Interviewer: The target is a SpoIIAA-like protein from Alphaproteobacteria.

Target sequence: MPLHMDIMPIQRLVVIVAHGEITADDLANNVKELIEAKVSHYAKIIDVSSSHWVLTKEQIDAIAERLRGDPDSEMRAPVAFIVSANDEGFAQAFAGITAGDRPVRLFHSLHQARRWLEELRLAA

Starting minibinder: MSIEERIESVRRRRQTLSTFAELFLNVLLSPSDSPEARERRRRFRAGVRRALRRYDREIEALERLL

Folding the sequences together gives this model.
Amino acid sequence: MPLHMDIMPIQRLVVIVAHGEITADDLANNVKELIEAKVSHYAKIIDVSSSHWVLTKEQIDAIAERLRGDPDSEMRAPVAFIVSANDEGFAQAFAGITAGDRPVRLFHSLHQARRWLEELRLAA
Amino acid sequence: MSIEERIESVRRRRQTLSTFAELFLNVLLSPSDSPEARERRRRFRAGVRRALRRYDREIEALERLL
């Protein structure tokens, strides 16, 4: 169970926690569950801080195509990523990515991510 | 931790970043052709490339210690 997903309908929130080595099959199964539950429009917290992802570009493209084919994917709900505080590569890569149709932000804790999503909800 | 283990750790972090960058570009960022969207994608790609080059330099430095 390297990917664990909790769906919280009252909060309109999906929490995904990744642990250890994540394969294309793990991600494909998670994406299938997300689409079947029809919650692609929910806000998401995705904790990748304790994970290592092992996918090829071809596998990534296939998964992205599934998500683009989902009728619910037109909604651009916010995404909060939880990353390791010790991984400067993510901070460097995501610098300056704060604008667009979908709010996306990095955090080092679930608490900070939840607060940000609540702030967005209240402002909408 | 051995030098070989340190190299493997950096390689795993590099691979993870590369994976998320591709997912982000293909799933999370807008596919719009507007100038603003193109600039966002360009900035993001540049940031990822800089981070990958930093990991590569770290690996090269560690490899010199073998």
């Amino acid at each position: 169970m390297p990917l664990h997903m909790d769906i919280m309908p009252i909060q309109r929130l999906v929490v995904i926690v990744a642990h250890g080595e994540i394969t294309a099959d793990d991600l494909a199964n998670n994406v299938k569950e997300l689409i079947e539950a029809k919650v692609s429009h929910y806000a998401k917290i995705i904790d990748v801080s304790s994970s290592h992802w092992v996918l090829t570009k071809e596998q990534i493209d296939a998964i992205a195509e599934r998500l683009r084919g989902d009728p619910d994917s037109e909604m651009r709900a916010p995404v909060a990523f939880i990353v390791s505080a010790n991984d400067e590569g993510f901070a460097q890569a995501f610098a300056g990515i704060t604008a667009g149709d979908r709010p996306v932000r990095l955090f080092h804790s679930l608490h900070q991510a939840r607060r940000w999503l609540e702030e967005l909800r209240l402002a909408a | 931790m051995s030098i070989e283990e340190r190299i493997e750790s950096v390689r795993r972090r590099r691979q993870t970043l590369s994976t998320f960058a591709e997912l982000f570009l293909n799933v999370l960022l807008s596919p719009s052709d507007s100038p603003e969207a193109r600039e966002r994608r360009r900035r993001f790609r540049a940031g990822v490339r800089r981070a990958l080059r930093r990991y590569d330099r770290e690996i090269e430095a560690l490899e010199r210690l073998l």

Designer: Every structure and effect on binding here is a computed prediction, presumably a reasonable guess, and none is measured.

Interviewer: Is the binder mutation T16W deleterious to binding?

Designer: Yes, it is predicted to be. In the binder's first helix, T16 hydrogen-bonds to the backbone of target W53. Tryptophan still meets target W53 and F90 and reaches V48, but gives up that bond, while binder F20 loses touch with target V48 and W53. The large ring may crowd its neighbour in this setting.

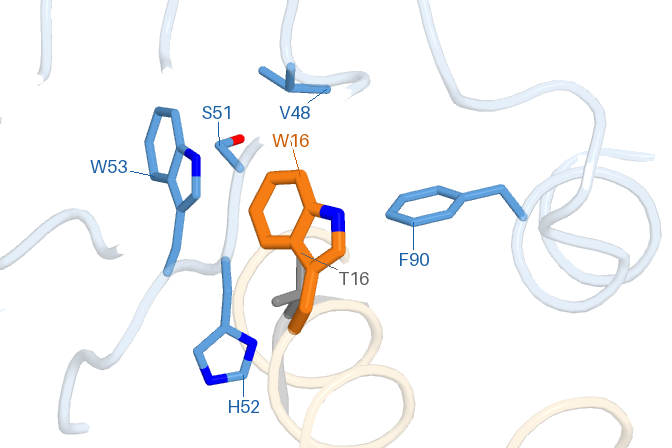
T16W, with the old side chain gray, the new one orange, and target V48, S51, H52, W53 and F90 blue. Throughout, dashed lines are the polar contacts of just the one model drawn; the text follows the consensus of the predictions, so the two can differ.

Interviewer: Which direction does affinity move with F24L?

Designer: Downward, in the prediction. F24, also in the first helix, lies against target F94, I97 and V104. Leucine keeps F94 and finds F81 but loses the others, suggesting that it fills this hydrophobic patch less well. The starting design remains the running best.

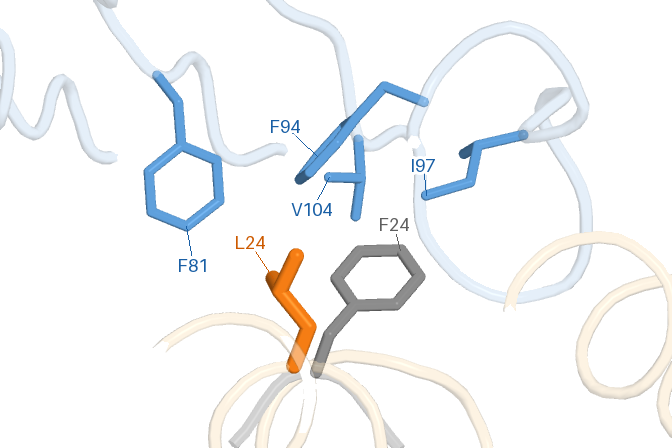
F24L beside target F81, F94, I97 and V104.

Interviewer: Does G47N strengthen binding?

Designer: Yes, predicted binding strengthens, and N47 is carried forward. The glycine, in the second helix, only grazes target Q92 and A93. Asparagine rests against A93 and hydrogen-bonds to the backbone of A93 and A95, plausibly satisfying exposed polar groups. Binder S30 also gains a hydrogen bond to target D101.

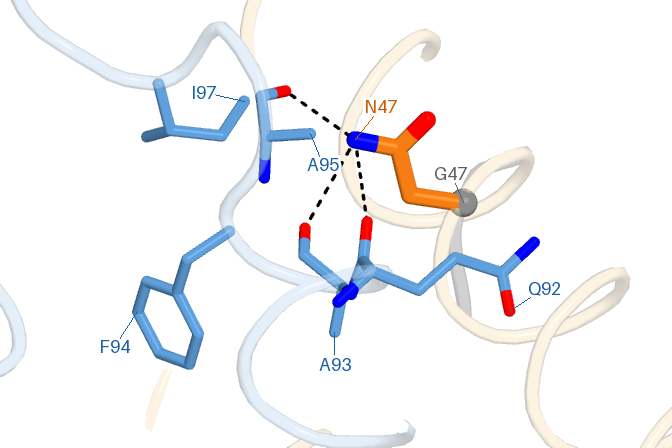
G47N beside target Q92, A93, F94, A95 and I97.

Interviewer: True or false: compared with the running best, V48T in the binder changes binding very little.

Designer: True, as modelled. Either side chain at this second-helix position hardly reaches target A93. The bond from binder S30 to target D101 disappears at no evident cost. The variant is not adopted.

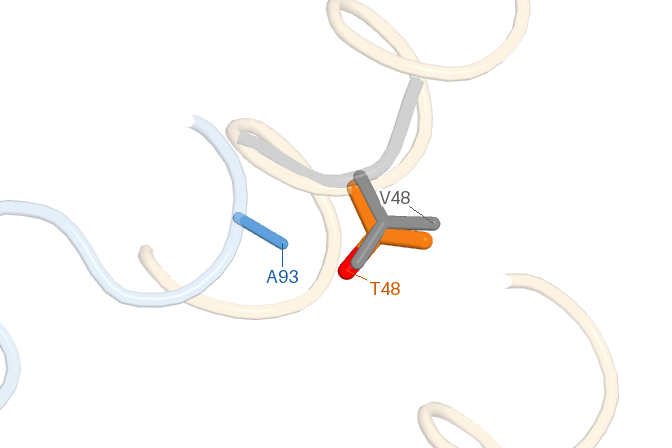
Binder V48T beside target A93.

Interviewer: Can you say whether the binder attaches better with T16W, L28M and V48T together?

Designer: Yes, it is predicted to attach better, and this becomes the running best. W16 trades threonine's backbone bond for wider packing, against target V48, H52, W53 and F90. In the same helix, M28 keeps target F81 and gains V79 and V104, but loses backbone bonds to R76 and R102. Binder T48 stays peripheral. Since T16W alone is unfavorable in the starting design, context may matter, and no one mutation can take the credit.

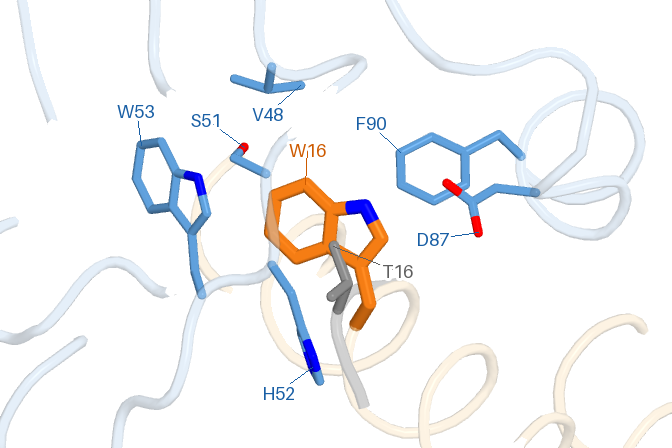
T16W among target V48, S51, H52, W53, D87 and F90.

Interviewer: Would M28L with A37R leave the binder binding any differently?

Designer: Yes, more strongly by prediction, and both are kept. The restored leucine holds target V79 and F81, exchanging V104 for R102. In the second helix, A37 has no lasting contact, whereas arginine forms a salt bridge with target D101. Binder R40 also gains bonds to the backbone of target I97 and A99. A firmer hold on that loop is a plausible explanation, though the mutations are not separated.

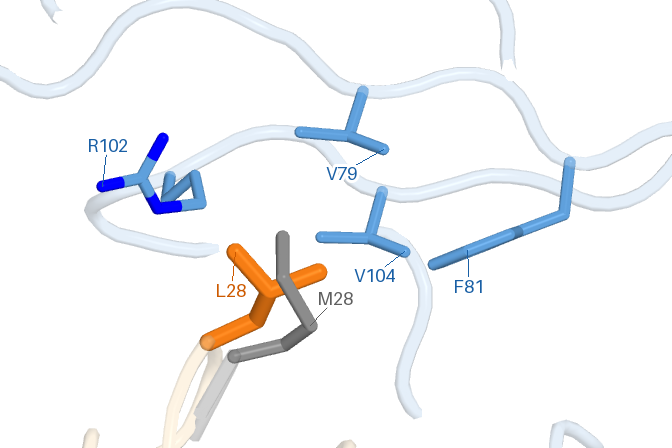
M28L beside target V79, F81, R102 and V104.

Interviewer: Is T19L with R37S deleterious?

Designer: Yes, severely so in the prediction. Leucine at 19, in the first helix, adds target I60 to the existing L55 contact. Serine loses the salt bridge to target D101, and binder R40 loses its bond to target I97. A loosened loop may outweigh the extra packing, or the leucine itself may fit poorly.

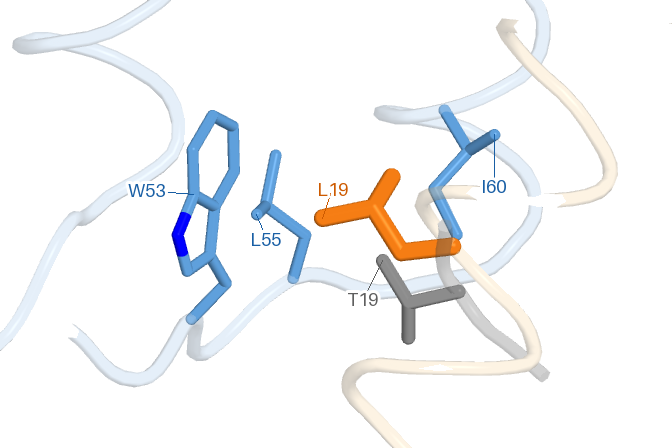
T19L beside target W53, L55 and I60.

Interviewer: Which way does affinity move with E36K, R43E and Y55F?

Designer: Sharply downward, as computed. These second-helix positions all lose steady contact. K36 removes a likely repulsion from target D101 but leaves G100, and E43 lacks arginine's packing against target G96 and I97. F55 has no hydroxyl to bond with the backbone of target G89. Any of these losses could contribute.

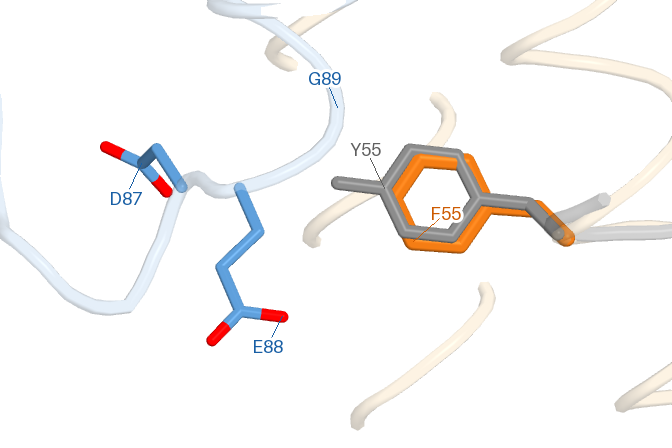
Y55F beside target D87, E88 and G89.

Interviewer: Does N26W strengthen binding?

Designer: No, predicted binding gets much weaker. N26, in the first helix, only skims the target, while tryptophan lies against target A64, E65 and R68. Binder E22 loses its salt bridge to target K57, though it also escapes the like charge of D61. The bulky ring may disturb how the helix sits, but the contacts do not clearly explain so large a drop.

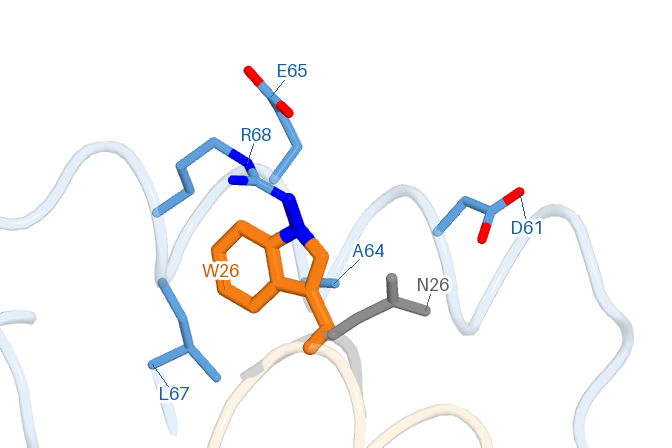
N26W beside target D61, A64, E65, L67 and R68.

Interviewer: True or false: V27M with N47V changes binding very little.

Designer: False; predicted binding deteriorates greatly. In the running best, V27 touches target A64 and L67, and N47 bonds to the backbone of target Q92, A93 and A95. The variant cannot be placed reliably, so its contacts are unknown. A valine side chain cannot make those bonds, and methionine may be too long, but either explanation is an inference.

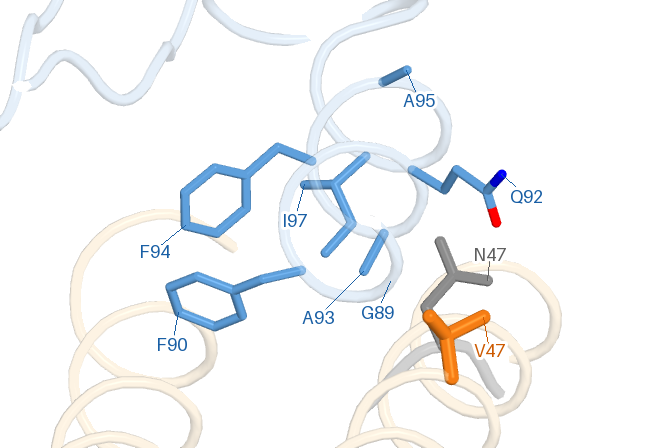
N47V near target Q92, A93, F94 and A95.

Interviewer: Does the binder attach better after W16T, E22A and R37A?

Designer: No, it is expected to attach far less well. T16 regains its bond to the backbone of target W53 but loses target V48. The alanines remove salt bridges, from binder 22 to target K57 and from binder 37 to target D101. Lost charge pairing and reduced packing may both matter.

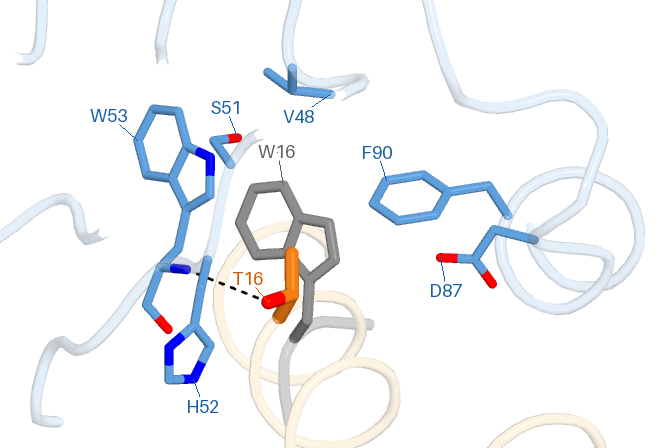
W16T among target V48, S51, H52, W53, D87 and F90.

Interviewer: Would L28G, R40L and N47S make it bind any differently from the running best?

Designer: Yes, far more weakly, as modelled. Glycine gives up leucine's packing against target V79 and F81. In the second helix, L40 touches target I97 but cannot replace arginine's salt bridge to D101 or its bonds to the backbone of I97, A99 and R102. The shorter S47 keeps its backbone bond only to target A93. Several likely anchors weaken together.

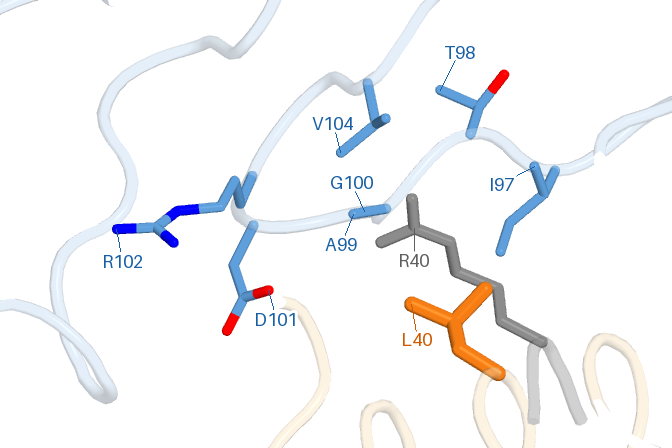
R40L beside the target loop from I97 to R102.

Interviewer: Is R37K with A51S deleterious?

Designer: Yes, the predicted loss is large. Lysine keeps the positive charge, yet rests against target G100 instead of pairing with D101. Serine at 51, in the second helix, adds bonds to the backbone of target G89 and A93 while losing Q92. Arginine's reach or alanine's snug fit may be worth more than the new bonds.

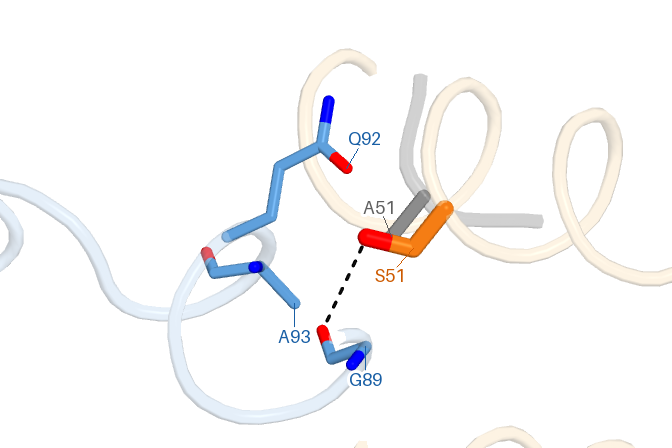
A51S beside target G89, Q92 and A93.

Interviewer: Where does affinity go with R43M, F44Q and R54S?

Designer: Steeply downward, by prediction. Along the second helix, M43 lets go of target G96 and I97, and S54 loses the hydrogen bond to target Q92. Q44 bonds to the backbone of target A93, but puts a polar amide where an aromatic ring met F94 and I97. That probably suits the greasy patch poorly, although its share of the loss is unknown.

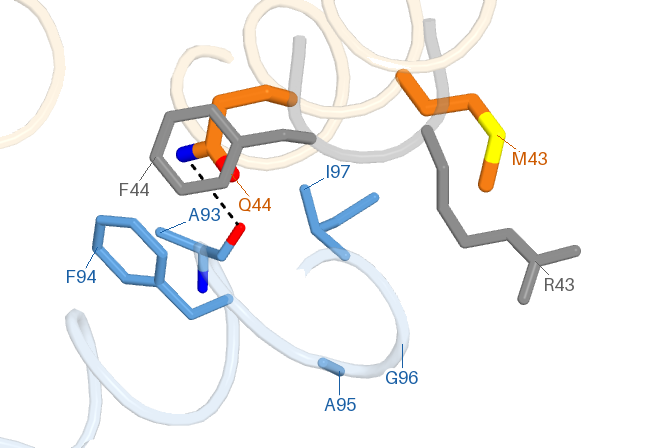
F44Q and R43M beside target A93, F94, A95, G96 and I97.

Interviewer: Does R12Q strengthen binding?

Designer: No, computed binding stays about the same, and R12 is retained. This first-helix arginine pairs with target E21 and touches H52, while glutamine holds neither. These contacts seem dispensable, perhaps because water competes for them.

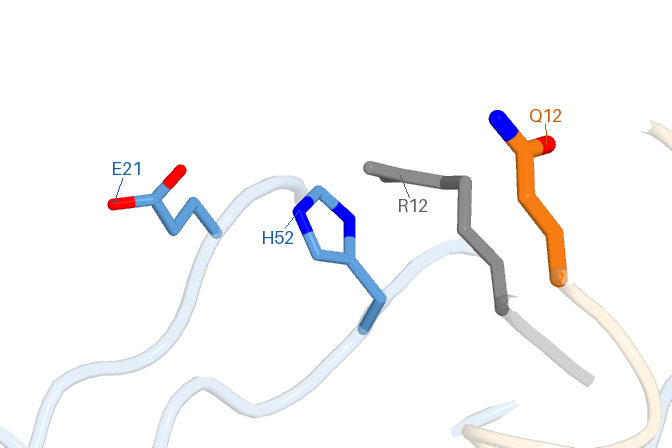
R12Q beside target E21 and H52.

Interviewer: True or false: R12Q, L28K and N47H together change binding very little.

Designer: False; predicted binding falls a long way, and no trustworthy arrangement of the complex emerges. R12Q is neutral alone, which casts suspicion on the others. Lysine would bring a charge to hydrophobic target V79 and F81, and histidine may not reproduce asparagine's bonds to the target backbone.

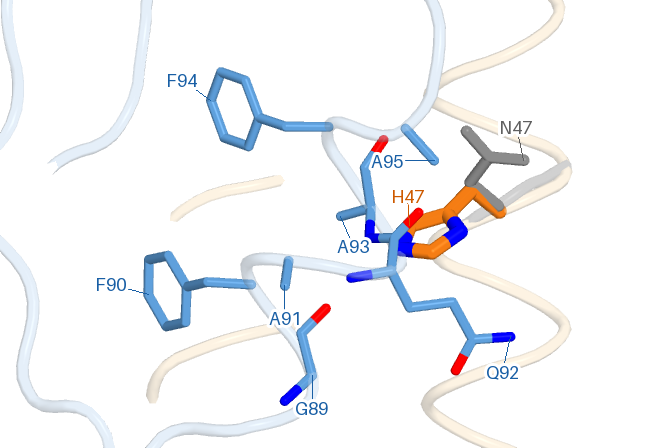
N47H, with the variant laid onto the earlier design's pose, near target Q92, A93, F94 and A95.

Interviewer: Can you say whether it attaches better after L23I and R40E?

Designer: It is predicted to attach much less well. In the first helix, I23 keeps target W53 and I60 and adds L55. E40 loses arginine's network with the target loop and only brushes I97. Reversing the charge near target D101 seems the likelier cause, though no variant isolates it.

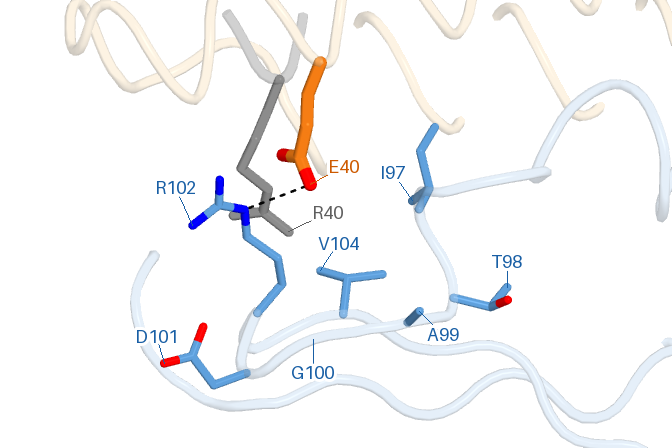
R40E beside target I97, A99, G100, D101 and R102.

Interviewer: Would T19S, N26A and R50I leave it binding any differently?

Designer: Yes, more strongly in the prediction, and all are kept. Where T19 leans on target L55, serine bonds to the backbone of W53 and L55. A26 stays marginal, and I50, in the second helix, settles against target Q92, which arginine scarcely reached. Binder Q15 gains target H52 and V54, while binder E22 loses its bridge to target K57. A closer fit along this target loop may explain the gain, but the credit belongs to the set.

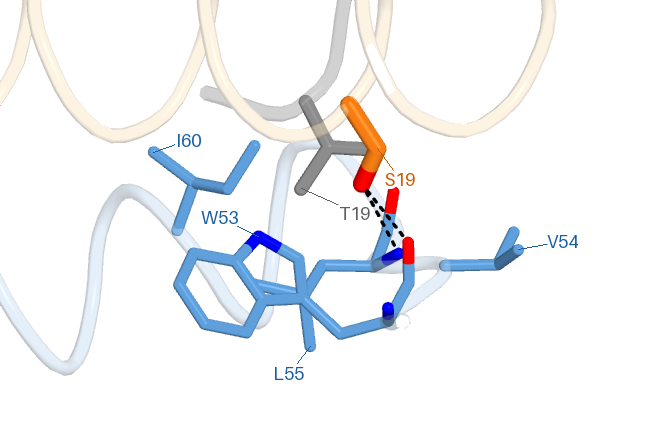
T19S beside target W53, V54, L55 and I60.

Interviewer: Which design is best overall?

Designer: That last variant, which is predicted to bind far better than the start, with a confidently modelled interface. It carries T16W, T19S, N26A, A37R, G47N, V48T and R50I.

Final sequence: MSIEERIESVRRRRQWLSSFAELFLAVLLSPSDSPERRERRRRFRANTRIALRRYDREIEALERLL

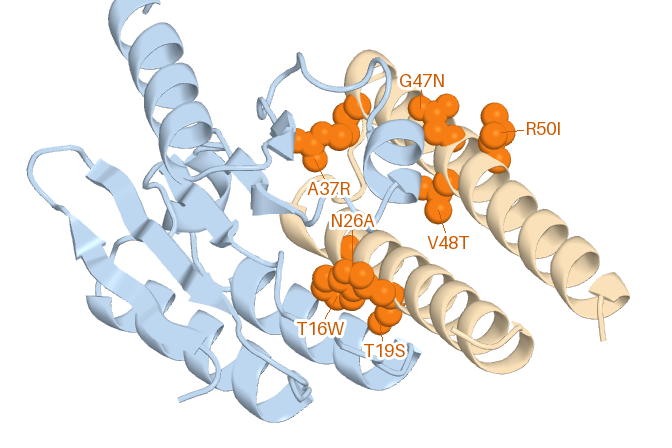
The whole final complex, with the target pale blue, the binder pale orange and side chains that differ from the start as orange spheres.

Interviewer: What does this target want from a binder?

Designer: The predictions favor a hydrophobic core bordered by polar groups that reach the target's backbone. Binder F20, F24, L28 and F44 cover the patch formed by target V79, F81, F94 and I97, with phenylalanine preferred over leucine at 24. Binder L23 and V27 meet the target helix from I60 to L67. Binder W16 packs around target W53 and F90, though it is favored only in combination.

Around that core, the clearest preference is asparagine at binder 47, bonding to the backbone of target A93 and A95. Combined mutations also point to arginines at binder 37 and 40, facing target D101 and its loop, and to serine at binder 19, beside the backbone of target W53 and L55. Binder positions 12 and 48 tolerate the substitutions tried.

The predictions disfavor tryptophan at binder 26, along with combinations that remove those arginines, put glycine or lysine at 28, make 44 polar or replace N47. Added contacts alone do not ensure better predicted binding, since several variants gain packing or hydrogen bonds and still fare much worse.